Engineer: The target is an EthD domain-containing protein.

Target sequence: MVKVIALYRVPLDPEAFERWYVQHLARIERIPHLRRVEVSRIWGTPAGASPFHLMVEMYFEDRAALEAALRSPEAAEASADLARAMAGQVLVMFADAFEEERSVGG

Starting minibinder sequence: NNSSENSPTKRKLTKQILERLGDVPAMDVALGIINSMYGEYGELVKKVVEAVEAGDIEAAEKYLLQLPEEVLKVLLELIKRYSQ

In silico complex, binder last:
Amino acid sequence: MVKVIALYRVPLDPEAFERWYVQHLARIERIPHLRRVEVSRIWGTPAGASPFHLMVEMYFEDRAALEAALRSPEAAEASADLARAMAGQVLVMFADAFEEERSVGG
Amino acid sequence: NNSSENSPTKRKLTKQILERLGDVPAMDVALGIINSMYGEYGELVKKVVEAVEAGDIEAAEKYLLQLPEEVLKVLLELIKRYSQ
Repeated sequence: MVKVIALYRVPLDPEAFERWYVQHLARIERIPHLRRVEVSRIWGTPAGASPFHLMVEMYFEDRAALEAALRSPEAAEASADLARAMAGQVLVMFADAFEEERSVGG
Repeated sequence: NNSSENSPTKRKLTKQILERLGDVPAMDVALGIINSMYGEYGELVKKVVEAVEAGDIEAAEKYLLQLPEEVLKVLLELIKRYSQ
């Protein structure tokens, strides 16, 4: 599995962000080869407040599936929507995703 | 507002990007990636996105020339990568 990580900074207007995000998520869900979306609402850090509000992780089977998705008109529409609405307020990263085996009793 | 950084290389990169304005999907993906990588230029990138989608070549050129040469190089490379 591979994933796209979108990390959103705390918005100046949380209600406007939420209204936009609902519509943006609908665009993302049309992207071909998308397997799963995980959303994390960030509430803080060990030192207190967080500069980040929301983390969205979008999963694809492999890098080839992600590359094919990025060539789609659906991904183009979502990318433009993101750049228009979140100018400099979102970090987007690609990662390999895998699970570590948990130790028993550790 | 940085016309002193307007090198011949930067003008050449901008011209090459403008030649690809017809490939709106590739341009949109590339600009979305630039928005993430170079967040300090996010407002300029937004204006470029809006100009590209409007087909406004003069506006697109105006805003592209305000980006650093390094950003233009990466943008052109991404457009080529995602072109059909």

Analyst: Every structure and binding outcome here is a prediction from a modelled interface, not a measurement.

Engineer: What does tryptophan in place of the binder's Gln84 do?

Analyst: It is predicted to impair binding. Gln84, in the loop that ends the binder, only grazes the target's Arg71. The candidate has no reliable placement on the target, and that faint original contact does not explain why.

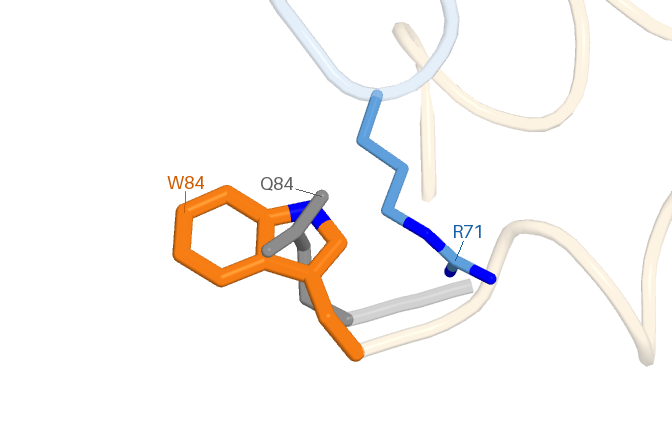
Tryptophan in place of Gln84, overlaid on the earlier pose near the target's Arg71, with the old side chain gray, the new one orange and target residues blue. In every panel, a dashed line is a polar contact in that particular model; some don't hold up in repeat predictions, and the text doesn't count them.

Engineer: And glutamate in place of Tyr82, in the binder's fifth helix?

Analyst: Predicted binding is much weaker. Tyr82 rests against the target's Leu70, whereas the glutamate candidate cannot be positioned with confidence. A charged carboxylate is probably a poor substitute for an aromatic ring beside that hydrophobic side chain.

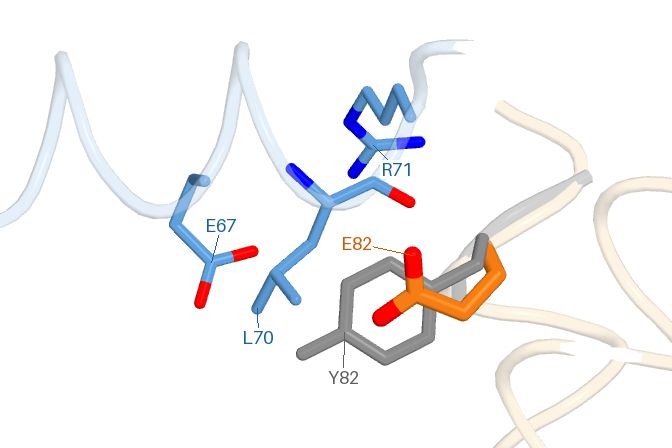
Glutamate in place of Tyr82, overlaid on the earlier pose beside the target's Glu67, Leu70 and Arg71.

Engineer: What about histidine in place of the binder's Pro25, together with proline in place of Gly39?

Analyst: The pair comes out behind in the prediction. Pro25, in the second helix, brushes the target's Ala76, and Gly39, in a loop, just reaches the target's Gly88. The candidate's bound arrangement is uncertain, and neither mutation can be blamed individually.

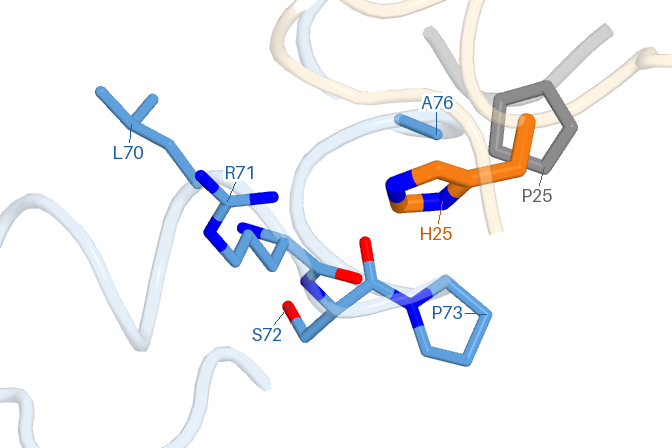
Histidine in place of Pro25, with the target's Leu70, Arg71, Ser72, Pro73 and Ala76.

Engineer: How does glycine fare in place of Asp28, in the binder's second helix?

Analyst: It is predicted to impair binding, so the starting design remains the baseline. Asp28 lies against the target's Ala76 and Ala80, and with glycine no dependable complex emerges. Removing the side chain presumably sacrifices that packing, and glycine may also loosen the helix.

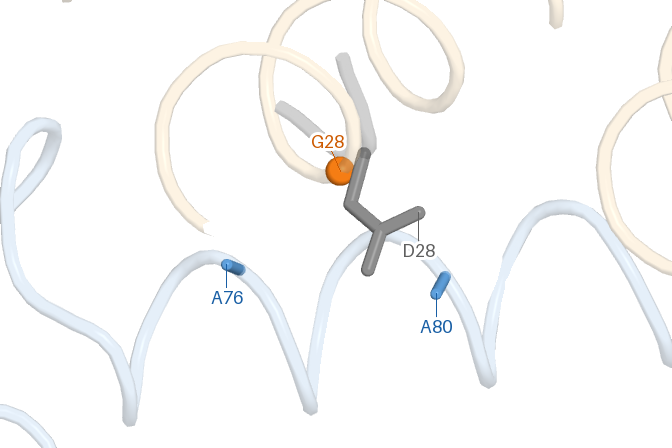
Glycine in place of Asp28, near the target's Ala76 and Ala80.

Engineer: And lysine in place of that same Asp28?

Analyst: Predicted binding is much stronger, and this candidate becomes the baseline. Lysine still covers the target's Ala76 and Ala80 and adds a salt bridge to its Glu77. Elsewhere, the binder's Glu53 gains packing against the target's Arg84. The likely benefit is removing a negative charge near Glu77 while retaining a side chain over the alanines; this comparison cannot tell whether the bridge itself matters.

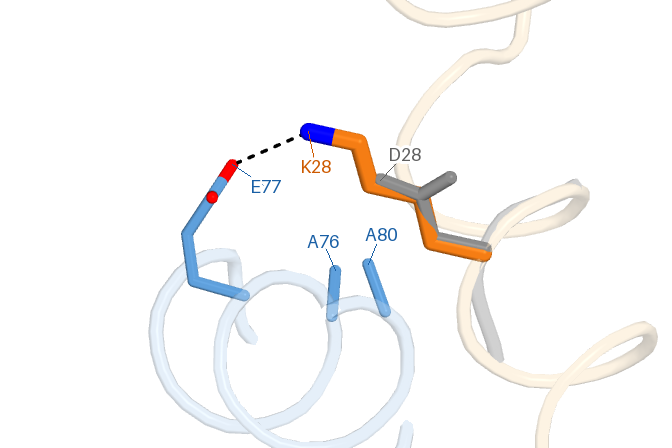
Lysine in place of Asp28, with the target's Ala76, Glu77 and Ala80.

Engineer: Suppose the binder takes alanine in place of Val49 and lysine in place of Arg81.

Analyst: That candidate falls far behind the baseline in the prediction, with no trustworthy placement. Val49, in the third helix, contacts the target's Ala80 and Arg84. Arg81, in the fifth, forms a salt bridge with the target's Glu67 and a backbone hydrogen bond to its Arg71. Alanine offers less packing surface, and lysine keeps the charge with different geometry, so either could contribute.

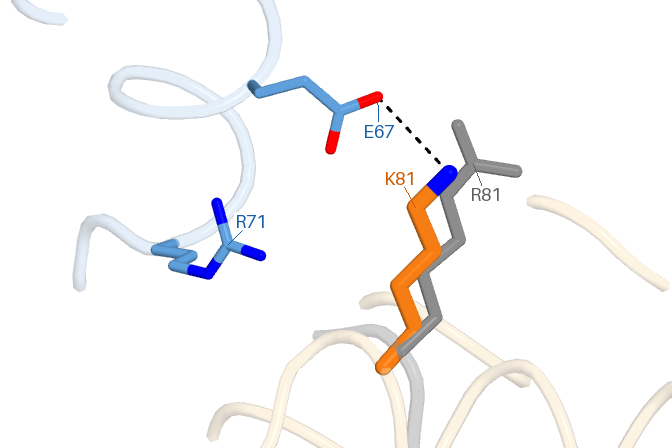
Lysine in place of Arg81, near the target's Glu67 and Arg71.

Engineer: What happens with glutamate in place of the binder's Lys28?

Analyst: The modelled interface deteriorates. Glutamate maintains contact with the target's Ala76 and Ala80 but loses the salt bridge to Glu77, and the binder's Glu53 stops packing against the target's Arg84. This fits the idea that an acidic side chain is unwelcome so near the target's Glu77.

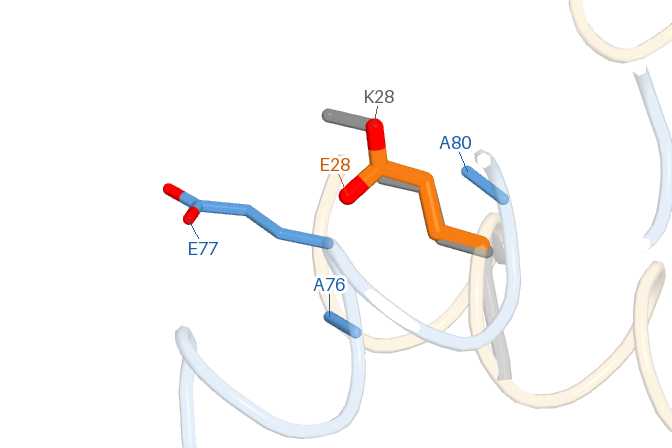
Glutamate in place of Lys28, beside the target's Ala76, Glu77 and Ala80.

Engineer: What about alanine in place of Ser36, in the binder's second helix?

Analyst: Predicted binding is weaker. Serine both touches the target's Val92 and hydrogen-bonds to its backbone. Alanine preserves the touch but has no hydroxyl for the bond, which suggests that this small polar link to the target's strand is useful.

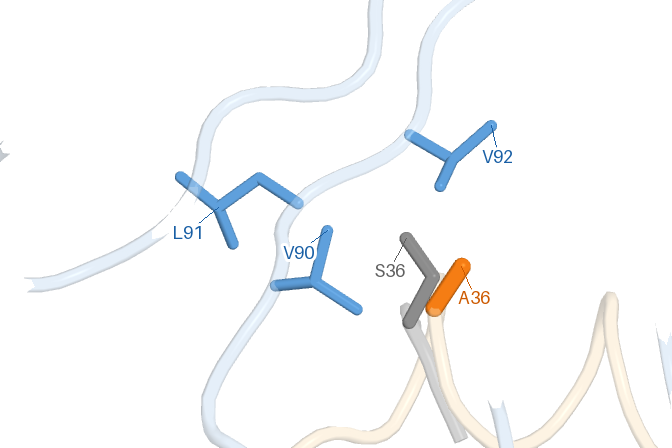
Alanine in place of Ser36, with the target's Val90, Leu91 and Val92.

Engineer: Next door on the binder, what does methionine in place of Asn35 do?

Analyst: It is predicted to impair binding. Asparagine sits against the target's Ala83 and Ala87 and hydrogen-bonds to the loop backbone at Met86 and Gly88. Methionine reaches the target's Leu82 and Val90 as well as those alanines, but forms neither bond, and the binder's Ser36 loses its bond to the target's Val92. Broader hydrophobic contact apparently cannot repay those losses.

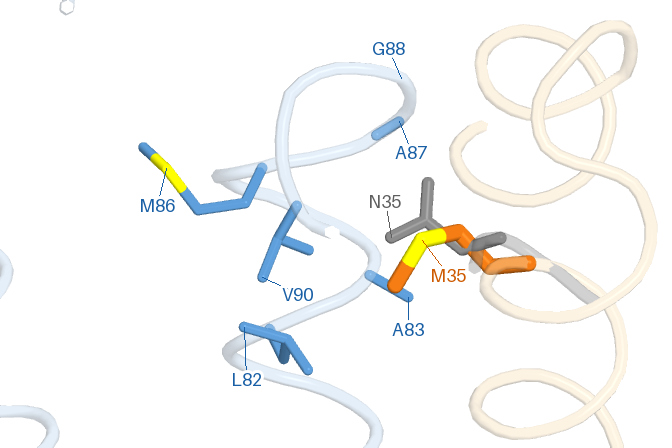
Methionine in place of Asn35, among the target's Leu82, Ala83, Met86, Ala87, Gly88 and Val90.

Engineer: How about glutamine in place of the binder's Glu53, with histidine in place of Arg81?

Analyst: Predicted binding is far weaker, and the candidate has no convincing docked position. In the baseline, Glu53 in the third helix forms a salt bridge with the target's Arg84, despite lying near the like-charged Glu77, while the binder's Arg81 pairs with the target's Glu67. Neutral glutamine and mostly neutral histidine would probably give up both bridges, though their effects cannot be separated.

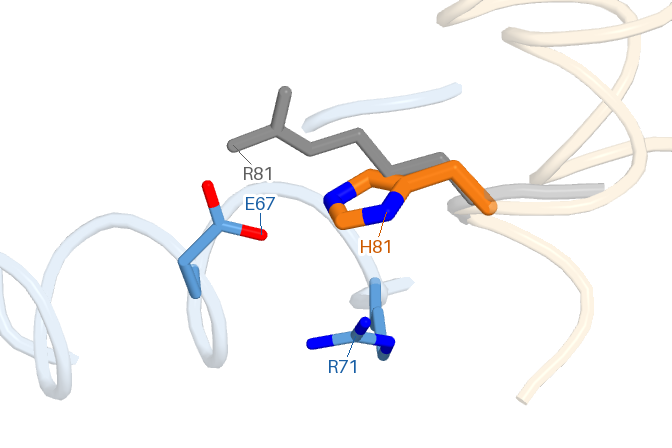
Histidine in place of Arg81, overlaid on the earlier pose by the target's Glu67 and Arg71.

Engineer: And leucine in place of the binder's Lys28?

Analyst: Predicted binding is about the same, so lysine stays. Leucine lies over the target's Ala76 and Ala80 with no salt bridge to Glu77. The bridge therefore looks dispensable, provided the side chain packs on the alanines and carries no negative charge.

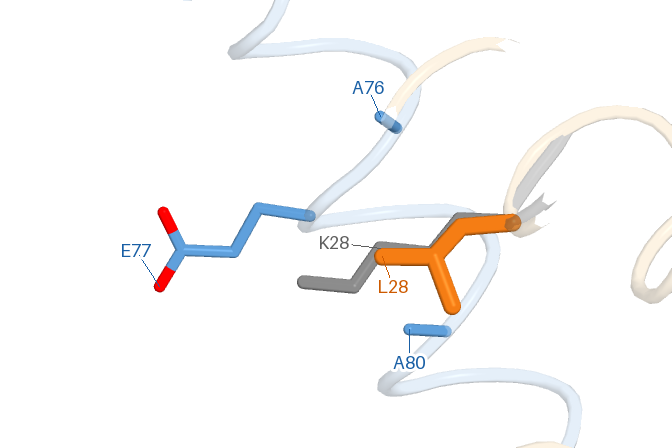
Leucine in place of Lys28, near the target's Ala76, Glu77 and Ala80.

Engineer: What does isoleucine in place of the binder's Asn35 give?

Analyst: The modelled interface deteriorates sharply. Isoleucine keeps the target's Ala83 and Ala87 and adds Leu82, but the backbone hydrogen bonds to Met86 and Gly88 vanish. The binder's Glu50 also loses contact with the target's Arg84. The missing amide is a likely cause, and isoleucine's branching close to the backbone may fit this helical site poorly.

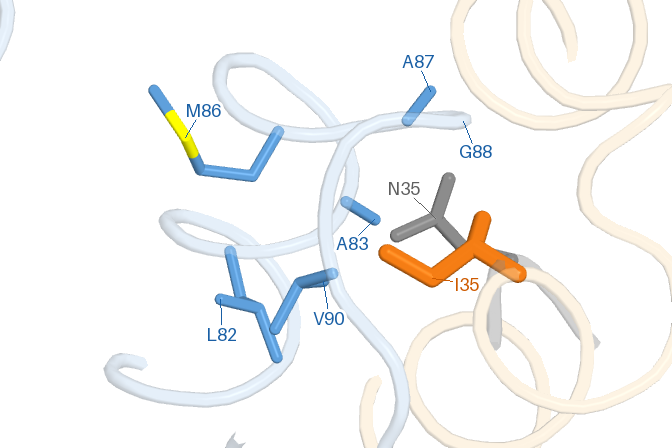
Isoleucine in place of Asn35, with the target's Leu82, Ala83, Met86, Ala87, Gly88 and Val90.

Engineer: In the binder's third helix, what about tyrosine in place of Lys46?

Analyst: It comes out far behind in the prediction. Lysine lies along the target's Arg84 and Ala87, while tyrosine retains only Arg84. The binder's Val49, Glu50 and Glu53 all lose their packing against that arginine too, so the bulky ring seems to disturb a cluster that flexible lysine accommodates.

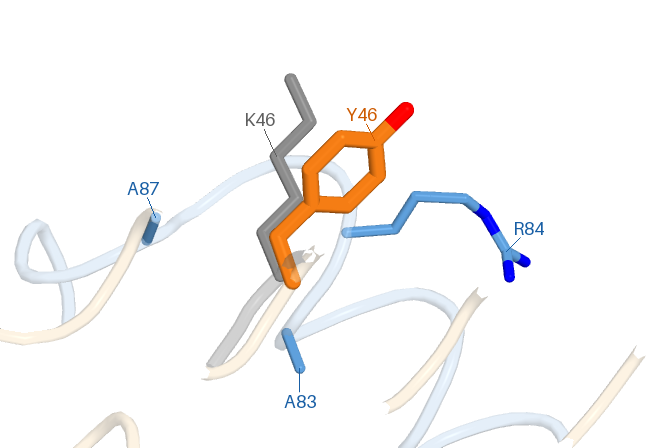
Tyrosine in place of Lys46, beside the target's Ala83, Arg84 and Ala87.

Engineer: How does asparagine do in place of the binder's Pro25?

Analyst: It is predicted to improve binding, and joins Lys28 in the baseline. Where proline only skims the target's Ala76, asparagine settles against both Pro73 and Ala76. No new hydrogen bond appears, so the gain plausibly comes from a closer fit against that target helix.

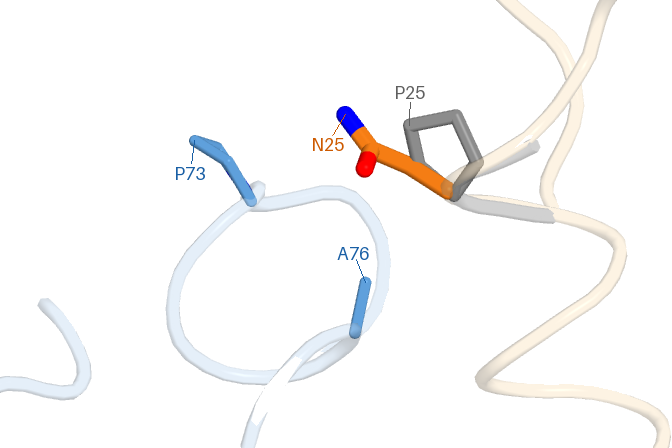
Asparagine in place of Pro25, with the target's Pro73 and Ala76.

Engineer: On that baseline, what about leucine in place of the binder's Asn35?

Analyst: Predicted binding is much weaker. Leucine retains contact with the target's Ala83 but cannot bond to the backbone of Met86 and Gly88. The binder's Ser36 loses its bond to the target's Val92, and its Val49 parts from the target's Arg84. The binder's Tyr82 gains packing and a hydrogen bond with the target's Glu67, evidently too little to compensate. Since leucine resembles asparagine in size, the polar amide seems to be what counts.

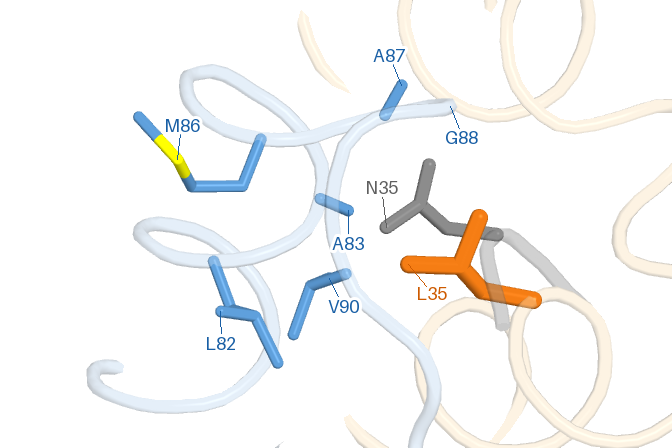
Leucine in place of Asn35, among the target's Leu82, Ala83, Met86, Ala87, Gly88 and Val90.

Engineer: And phenylalanine in place of the binder's Lys28?

Analyst: It comes out roughly level in the prediction, and lysine is retained. The ring covers the target's Ala76 and Ala80. The salt bridge to the target's Glu77 goes, but the binder's Glu53 also no longer sits close to that like charge. As with leucine, nonpolar packing appears sufficient here.

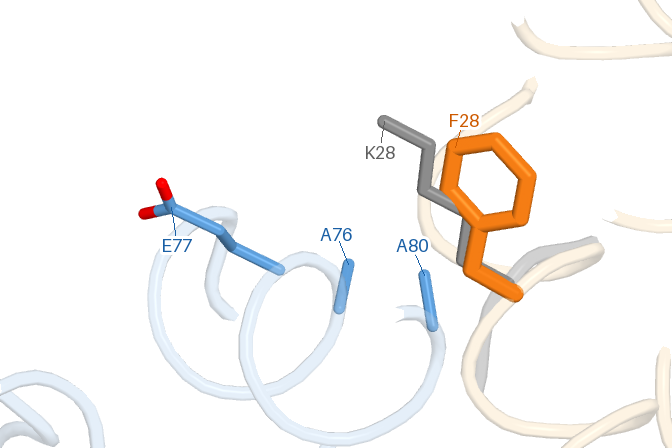
Phenylalanine in place of Lys28, near the target's Ala76, Glu77 and Ala80.

Engineer: What follows from leucine in place of Val29, in the binder's second helix?

Analyst: Predicted binding is essentially unchanged, so valine stays. Valine touches the target's Leu70 and Ala76; leucine keeps Leu70, gives up Ala76 and makes a backbone hydrogen bond to Ser79. The binder's Lys28 gains its own backbone bond to that serine and packing on the target's Glu77, while the binder's Tyr82 meets the target's Arg71. These additional contacts bring no clear net benefit.

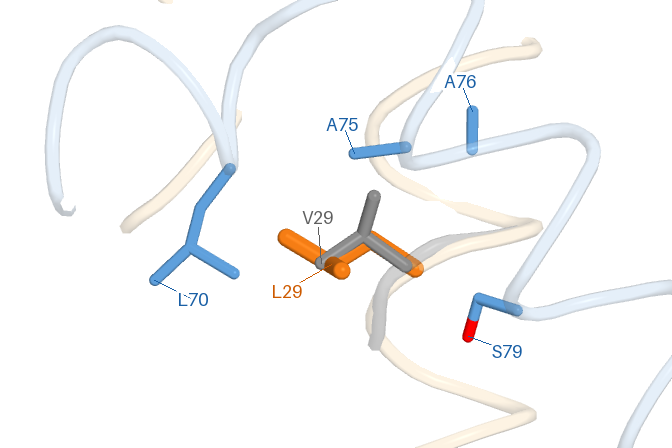
Leucine in place of Val29, with the target's Leu70, Ala75, Ala76 and Ser79.

Engineer: What about alanine in place of the binder's Gly32, along with proline in place of Gly39?

Analyst: The modelled interface improves, and both mutations enter the baseline. Gly32, in the second helix, hardly reaches the target's Ser79 and Ala83, whereas alanine nestles against Ser79. In the binder's loop, proline turns a glancing contact with the target's Gly88 into packing. Both may fill small gaps and stiffen the backbone, but neither earns the credit alone. The same proline appears in the losing pair with histidine at position 25, so a poor combination need not condemn each member.

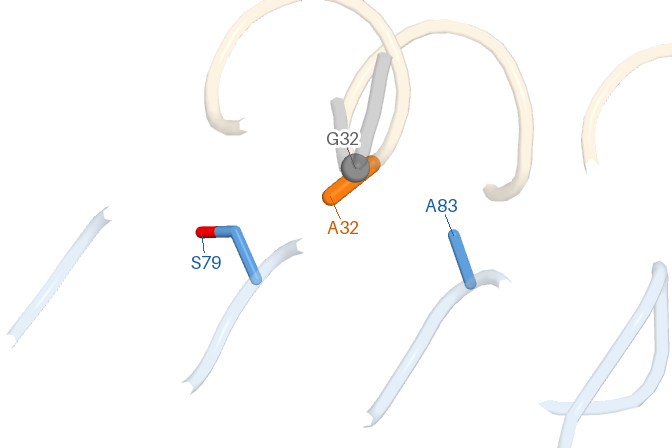
Alanine in place of Gly32, beside the target's Ser79 and Ala83.

Engineer: And aspartate in place of the binder's Lys28, with threonine in place of Ala32?

Analyst: The pair is predicted to impair binding severely and is not kept. In the baseline, Lys28 contacts the target's Ala76, Ala80 and Glu77, and Ala32 fits against the target's Ser79; the candidate cannot be placed reliably. Aspartate restores a charge already disfavored at this position, and threonine may crowd the serine, but their shares are unknown.

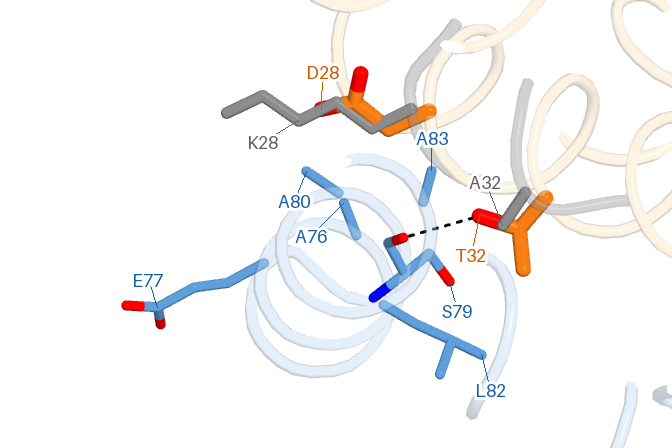
Aspartate in place of Lys28 and threonine in place of Ala32, with the target's Ala76, Glu77, Ser79, Ala80, Leu82 and Ala83.

Engineer: Which design is best overall?

Analyst: The one with asparagine in place of Pro25, lysine in place of Asp28, alanine in place of Gly32 and proline in place of Gly39. Its predicted binding is much stronger than the starting binder's, and its interface is modelled with confidence.

Final sequence: NNSSENSPTKRKLTKQILERLGDVNAMKVALAIINSMYPEYGELVKKVVEAVEAGDIEAAEKYLLQLPEEVLKVLLELIKRYSQ

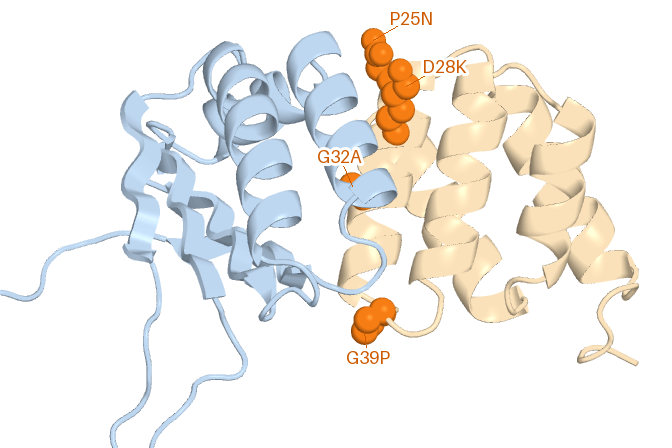
The whole final complex, with the target pale blue, the binder pale orange and the side chains that differ from the start as orange spheres.

Engineer: So what does this target want from a binder?

Analyst: The predictions favor a second helix that fits closely along the target's helix from Pro73 to Ala83. Binder position 28 needs a side chain covering the target's Ala76 and Ala80 without a negative charge: lysine, leucine and phenylalanine do about equally well, while aspartate, glutamate and glycine fare worse. Asparagine is favored at binder position 25, valine or leucine serves at 29, and alanine at 32 with proline at 39 helps as a pair.

They also favor polar side chains facing the target's backbone, with the binder's Asn35 bonding to Met86 and Gly88 and its Ser36 to Val92. Every nonpolar replacement tried there weakens predicted binding, even when it adds contacts.

Around the target's Arg84, the predictions support keeping the binder's Lys46, Val49, Glu50 and Glu53 and avoiding tyrosine at 46. In the fifth helix, they favor tyrosine over glutamate at 82, against the target's Leu70, with the binder's Arg81 alongside. The case for Val49, Glu53 and Arg81 is less certain because each changes only within a pair, and the case for Glu50 rests on its modelled contact alone.